# Fitting a nanobody to a Veillonella single-stranded DNA-binding protein

Aromatic rings and charged side chains lie close together on this Veillonella single-stranded DNA-binding protein. A binder has to cover greasy surfaces without burying charges that lack partners.

Target: MISQNEVHLAGWLVNDAVVGYTKDNREVAIFTMVTYRDNDREKKEYHRVVSLRNASEIGILKSGEGVHVWGTLHTRTYTTKNGIEKTVTEIVAHNVTMEM

Starting nanobody: QVQLVESGGGLVQPGGSLRLSCAASGSIFRPAISGWYRQAPGKQRELVAHIIGNRGINYADSVKGRFTISRDNAKNTVYLQMNSLKPEDTAVYYCNEEYIEWDLETLDLDGVTTSWGQGTQVTVSS

Predicted starting complex, target first:
């Protein structure tokens, strides 16, 4: 069996996208998006999206814009200021398009 | 720490209009989602409308075409224009705002914080 990891989301940015840098100084665009579980507007699901591709283009996206994201789930661990290790899951996008 | 204050409720005849306002104070960030909920006597609170940024607008089916949600970011105020009001619109209307908190150092999502207003009464009666 060959493993598979693919995420496909359609939703809206809830914050303006930002351009940031990883610990390795790679430029990255980051935004949070919301989707509705079962298309129920009261069941909001928030997703962190990170793109190392086209960061400057993605970085101009604004809160409320509709987007379609294709990517993969990535899990990373980091250490807080208090020395606590945390594990987070994010979507690393290979494609982000605007929905009109 | 964010305080939401609703205004604009009142008594109105069927077919009338009201404009609700919800002003935010104490906030240093724009909300991710702003919305209006309502609760009629003996019923559970229900979503009326919400807006994501200035574009992602959603309405309950019962108010589509009659109510309009909007947001003025310069005034940190969200509005609900209610037209063609019906007796079944009688309720206490609450504004609600959700804020996304990020850890700016790690760029991780810290959480979602929710604020509610105190509510404003809307009564539609002959």
């Amino acid at each position: 069996m060959i493993s598979q990891n693919e995420v496909h989301l359609a939703g809206w940015l809830v914050n303006d996208a930002v351009v940031g840098y990883t610990k390795d100084n790679r430029e990255v665009a980051i935004f949070t998006m919301v989707t509705y579980r079962d298309n129920d507007r009261e069941k909001k699901e928030y997703h962190r999206v990170v793109s190392l591709r086209n960061a400057s283009e993605i970085g101009i996206l604004k809160s409320g814009e509709g987007v379609h994201v294709w990517g993969t789930l990535h899990t990373r661990t980091y250490t807080t200021k208090n020395g606590i290790e945390k594990t987070v899951t994010e979507i690393v996008a290979h494609n982000v398009t605007m929905e009109m | 720490q964010v305080q939401l204050v609703e205004s604009g409720g009142g008594l109105v005849q069927p077919g009338g209009s009201l404009r609700l306002s919800c002003a935010a104070s104490g906030s240093i960030f724009r909300p991710a989602i702003s919305g209006w909920y309502r609760q009629a006597p003996g019923k559970q609170r229900e979503l009326v409308a919400h807006i994501i940024g200035n574009r992602g607008i959603n309405y309950a089916d019962s108010v589509k075409g009659r109510f309009t949600i909007s947001r003025d970011n310069a005034k940190n105020t969200v509005y609900l224009q209610m037209n063609s009001l019906k007796p079944e619109d009688t309720a206490v209307y609450y504004c609600n705002e959700e804020y996304i908190e990020w850890d700016l150092e790690t760029l991780d999502l810290d959480g979602v914080t929710t604020s509610w207003g105190q509510g404003t009464q809307v009564t539609v009666s002959s």

Numbering is sequential along each chain. All structures and binding effects were computed, so they are informed guesses, not measurements. Each step altered the baseline, the best design so far, and only predicted improvements were kept.

## The CDR2 and CDR3 loops

Changing I to G at position 52 (CDR2) and D to V at 108 (CDR3) produced looser predicted binding. Neither this variant nor the start had a reliable placement, so contacts could not explain why.

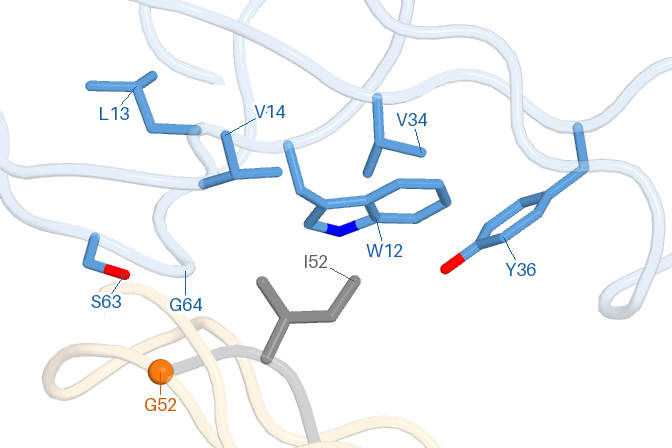
I to G at 52 near target W12 and V14, with old side chains gray, new ones orange and target residues blue. Each close-up shows one of several predicted models, with close polar atoms joined by dashes; only those that persist from model to model count as bonds in the text.

With G to A at position 56 (CDR2) and I to E at 100 (CDR3), the modelled interaction was essentially undisturbed. The binder's placement remained uncertain.

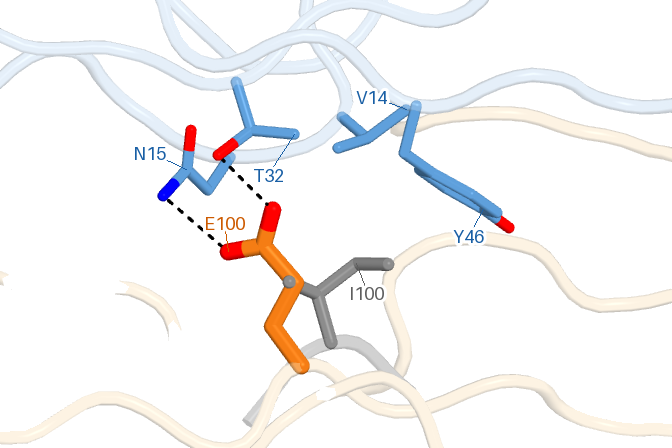
I to E at 100 near target T32 and Y46.

Carrying I to V at position 100 and W to Y at 102, both in CDR3, the binder was expected to outbind the baseline, and replaced it. A credible complex emerged: V100 lay against target Y46, while Y102 hydrogen-bonded to target N15 and T32. The smaller side chains may have fitted more easily, though neither was tested alone.

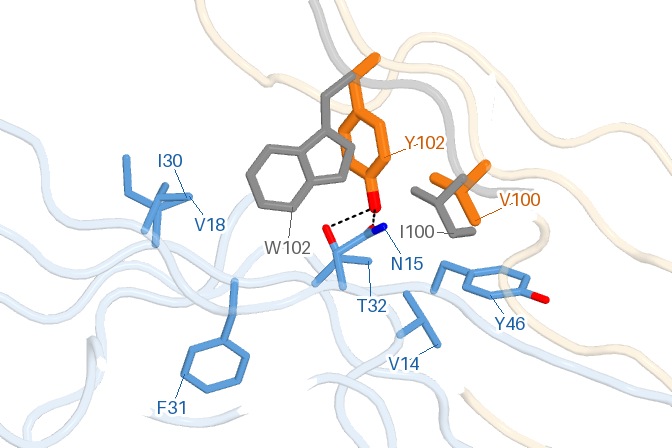
I to V at 100 and W to Y at 102 near target N15, T32 and Y46.

G to V at position 56 with E to W at 98 (CDR3) seemed to hurt predicted binding badly. G56 had only grazed the target, but E98 had formed a salt bridge with target K44 and a hydrogen bond to Y46. Tryptophan cannot replace that carboxylate, which may explain why the placement became unreliable again.

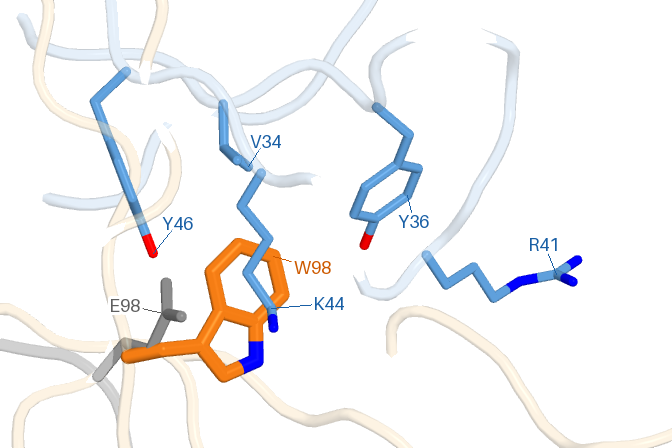
E to W at 98, overlaid on the earlier pose, near target K44 and Y46.

## The surfaces around target Y46 and W12

L to I at position 109 (CDR3) produced much tighter predicted binding and was kept. Both residues touched target Y46 and R48, but isoleucine traded T32 for H47. Binder T106 also replaced D108 against target Y78. Since the side chains are equally large, branching nearer the backbone probably seated the loop better.

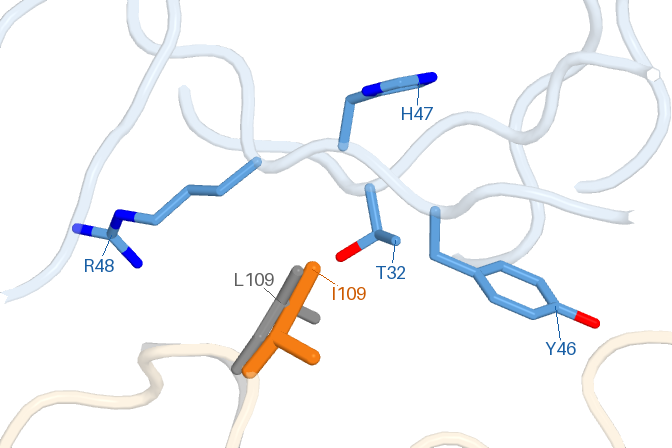
L to I at 109 near target Y46, H47 and R48.

N to D at position 58 (CDR2) and L to S at 104 (CDR3) reinforced the modelled interaction, giving a new baseline. N58 had hydrogen-bonded to target Y36 and R41; D58 formed a salt bridge with R41 and rested on W12. Binder Y37 gained hydrogen bonds to target R41 and K44. Position 104 made no lasting contact either way, so D58 was the likelier contributor.

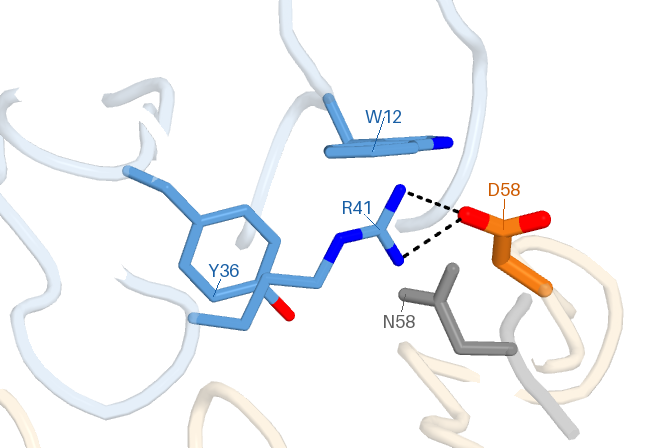
N to D at 58 near target W12, Y36 and R41.

With N to G at position 54 (CDR2) and D to E at 110 (CDR3), the binder was expected to track the baseline closely. Position 54 stayed clear of the target, and the longer acid at 110 preserved the salt bridge to target K86.

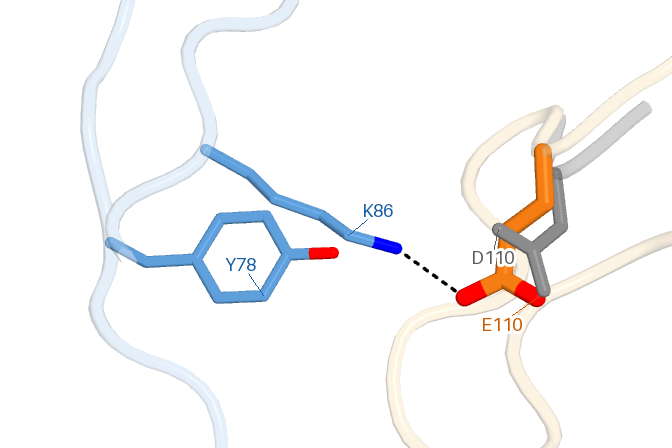
D to E at 110 near target K86.

I to L at position 33 (CDR1) with I to K at 109 appeared to hurt greatly in the prediction. L33 kept its contact with target K44 and added V34. However, K109 merely brushed target Y46, where isoleucine had covered T32, Y46 and H47. A charged, flexible chain probably suited that patch poorly.

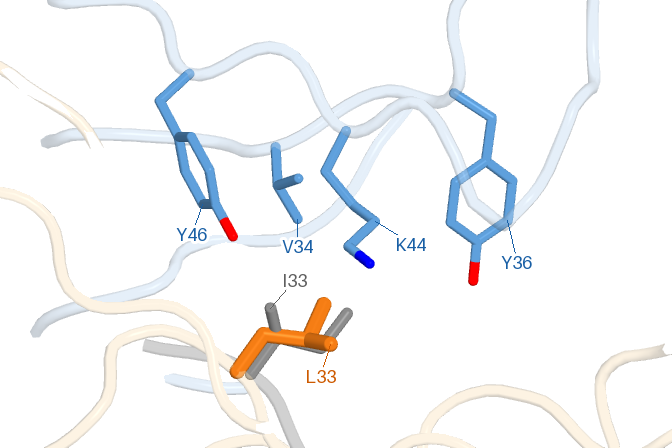
I to L at 33 near target V34 and K44.

## The polar and charged edges

Y to S at position 102 and E to N at 105 (CDR3) produced roughly equivalent predicted binding. The binder lost Y102's hydrogen bonds and E105's salt bridge to target K81, while its L107 gained target V18 and I30. Those polar contacts were apparently dispensable, or the new packing compensated.

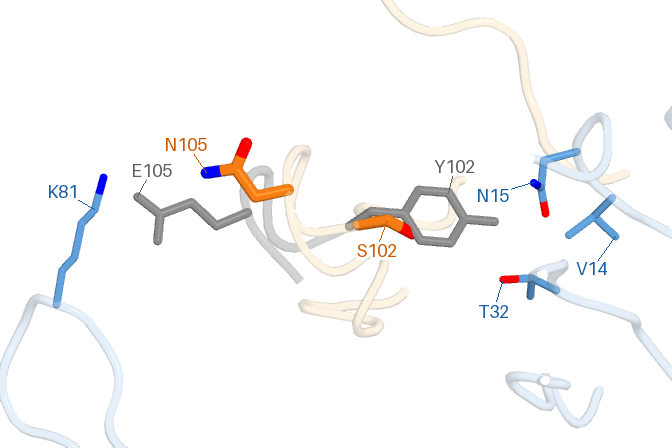
Y to S at 102 and E to N at 105 near target N15, T32 and K81.

R to K at position 55 (CDR2) and D to Y at 103 (CDR3) undermined the modelled interaction. R55 had lain along target K62 and G64 and paired with E65; lysine, lacking arginine's broad, flat tip, hardly touched them. Y103 gained a hydrogen bond to target K86, apparently insufficient compensation.

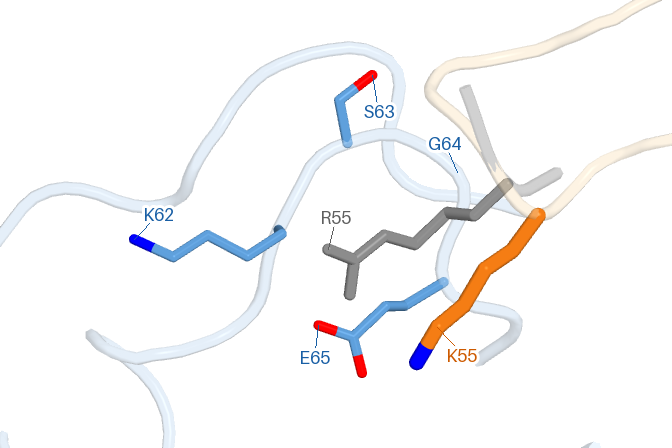
R to K at 55 near target K62, G64 and E65.

Given I to E at position 33 and N to D at 96 (CDR3), the binder was expected to underperform the baseline. E33 added a salt bridge to target K44 and hydrogen bonds to Y36 and Y46, but binder D96 and Y37 no longer hydrogen-bonded to K44. Extra acids near binder E98 may have overcrowded that lysine.

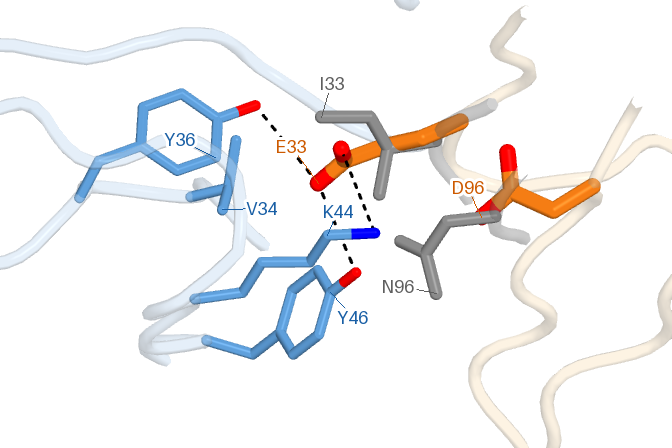
I to E at 33 and N to D at 96 near target Y36, K44 and Y46.

A to W at position 32 (CDR1) with V to I at 112 (CDR3) seemed to hurt predicted binding severely. W32 reached beyond target V14 to N15, and I112 stayed on Y46. Yet binder E98, Y102 and I109 all lost contacts, suggesting that the added bulk displaced CDR3.

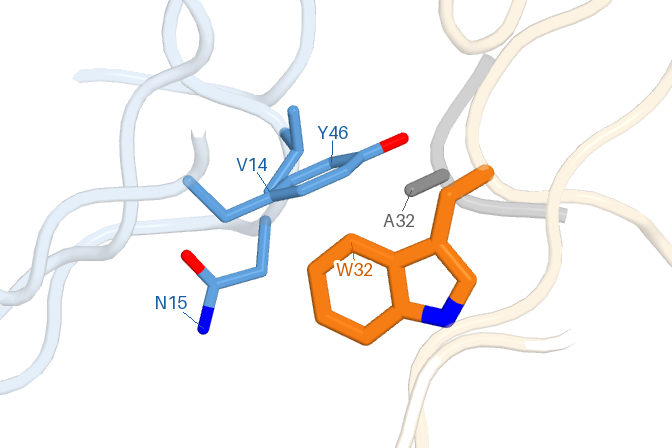
A to W at 32 near target V14 and N15.

Y to T at position 102 and T to M at 106 (CDR3) produced looser predicted binding. T102 lost target N15 and T32; M106 kept its backbone hydrogen bond to target R48 but left Y78. Because serine had been tolerated at 102, methionine was the stronger suspect.

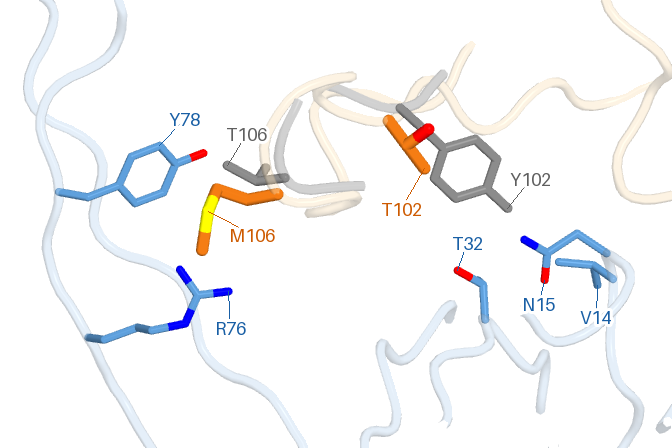
Y to T at 102 and T to M at 106 near target T32 and Y78.

D to M at position 108 alone weakened the modelled interaction. Methionine still lay against target R48 and V88 and added Y78, but gave up the salt bridges to R48 and R76. These apparently outweighed any repulsion between the aspartate and target E90.

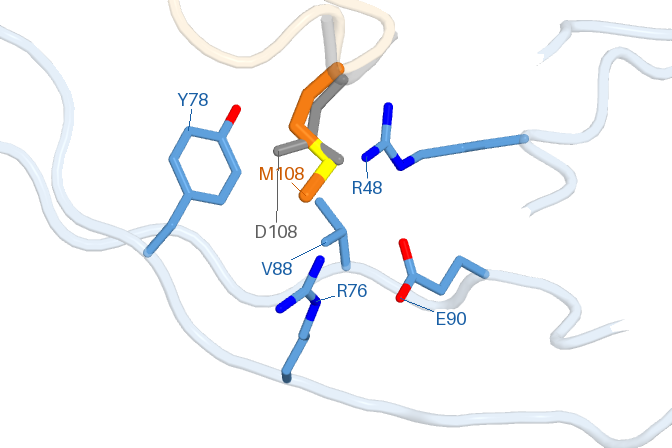
D to M at 108 near target R48, R76 and E90.

## CDR1 and the flanks of the interface

With F to T at position 29 and R to E at 30, both in CDR1, the binder was predicted to outbind the baseline, and succeeded it. Neither position held the target before or after, and binder D58 lost its salt bridge, so contacts did not explain the gain.

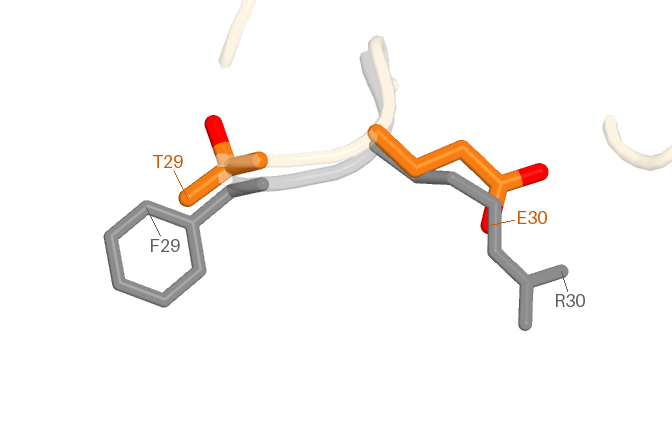
F to T at 29 and R to E at 30, with no target residue close enough to draw.

H to F at position 50 (CDR2) with G to T at 56 seemed to hurt predicted binding. H50 had touched target W12 and hydrogen-bonded to Y36. Phenylalanine, unable to make that bond, lay against Y36 and K44 instead. T56 lost glycine's faint contact with target G64, and either change could have mattered.

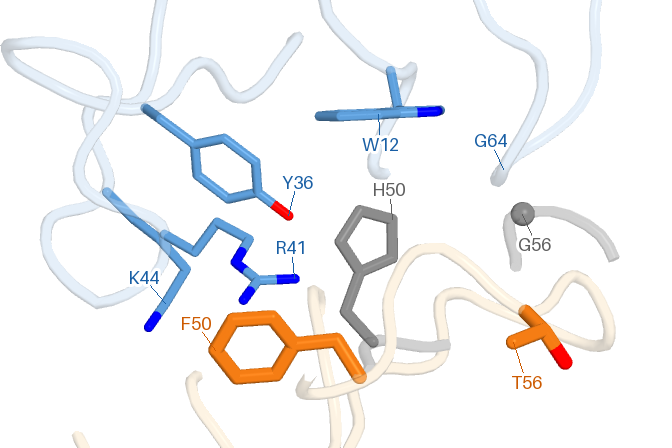
H to F at 50 and G to T at 56 near target W12, Y36 and G64.

Y to F at position 102 and D to N at 110 left predicted binding about equal. F102 still covered target T32, while N110 gave up the salt bridge to K86. Neither the hydroxyl nor that charge appeared essential.

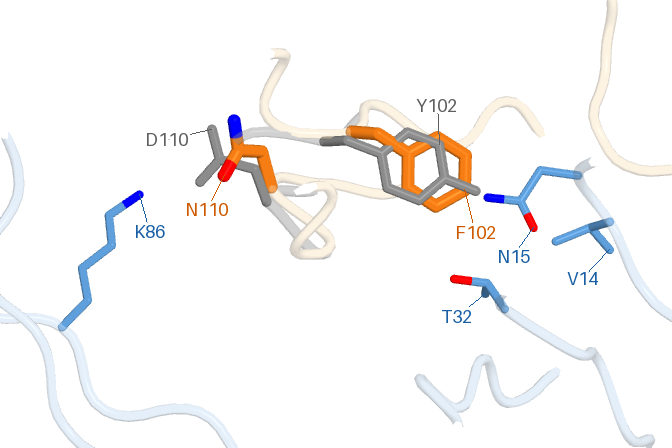
Y to F at 102 and D to N at 110 near target T32 and K86.

After G to R at position 53 (CDR2) and T to L at 106, the modelled interaction was weaker. G53 had skimmed target S63, whereas arginine hydrogen-bonded to V14 and N15. L106 kept target Y78 but lost the backbone bond to R48, and framework contacts with target R41 and E42 also disappeared. The larger residues may have shifted the binder.

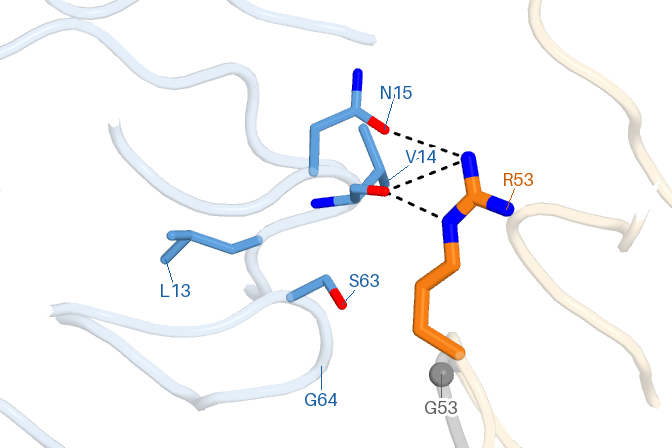
G to R at 53 near target V14, N15 and S63.

## What the predictions favor

The best design carried T29, E30, D58, V100, Y102, S104 and I109. It had a confidently modelled interface and far better predicted binding than the start.

Final nanobody: QVQLVESGGGLVQPGGSLRLSCAASGSITEPAISGWYRQAPGKQRELVAHIIGNRGIDYADSVKGRFTISRDNAKNTVYLQMNSLKPEDTAVYYCNEEYVEYDSETLDIDGVTTSWGQGTQVTVSS

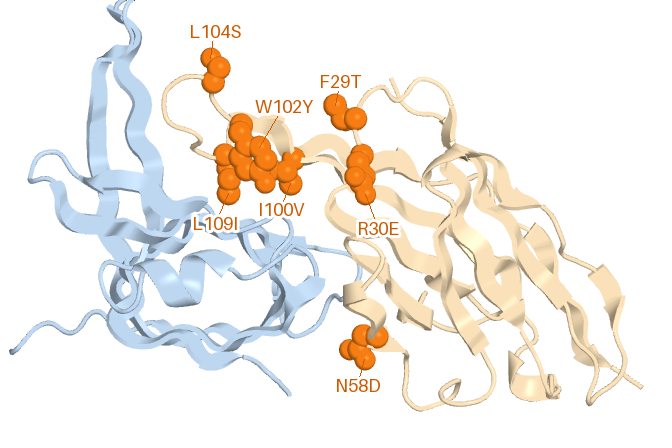
The final complex, with the target pale blue, the binder pale orange and side chains differing from the start as orange spheres.

The clearest predicted preferences were isoleucine at binder position 109, against target Y46 and H47, and an acid at 108, facing target R48 and R76. Paired changes gave softer support for V100 on target Y46, E98 and neutral N96 at target K44, H50 and D58 by target W12, R55 at target E65, and compact T106 by target Y78. Framework Y37 and R45 held target R41 and E42, while binder positions 102, 105 and 110 looked tolerant.

The predictions disfavored lysine at 109, extra acids around target K44, and added bulk at binder positions 32, 53, 98 and 106, although each was tested alongside another change. New contacts at a changed residue often came with losses elsewhere, so the whole interface was the better guide.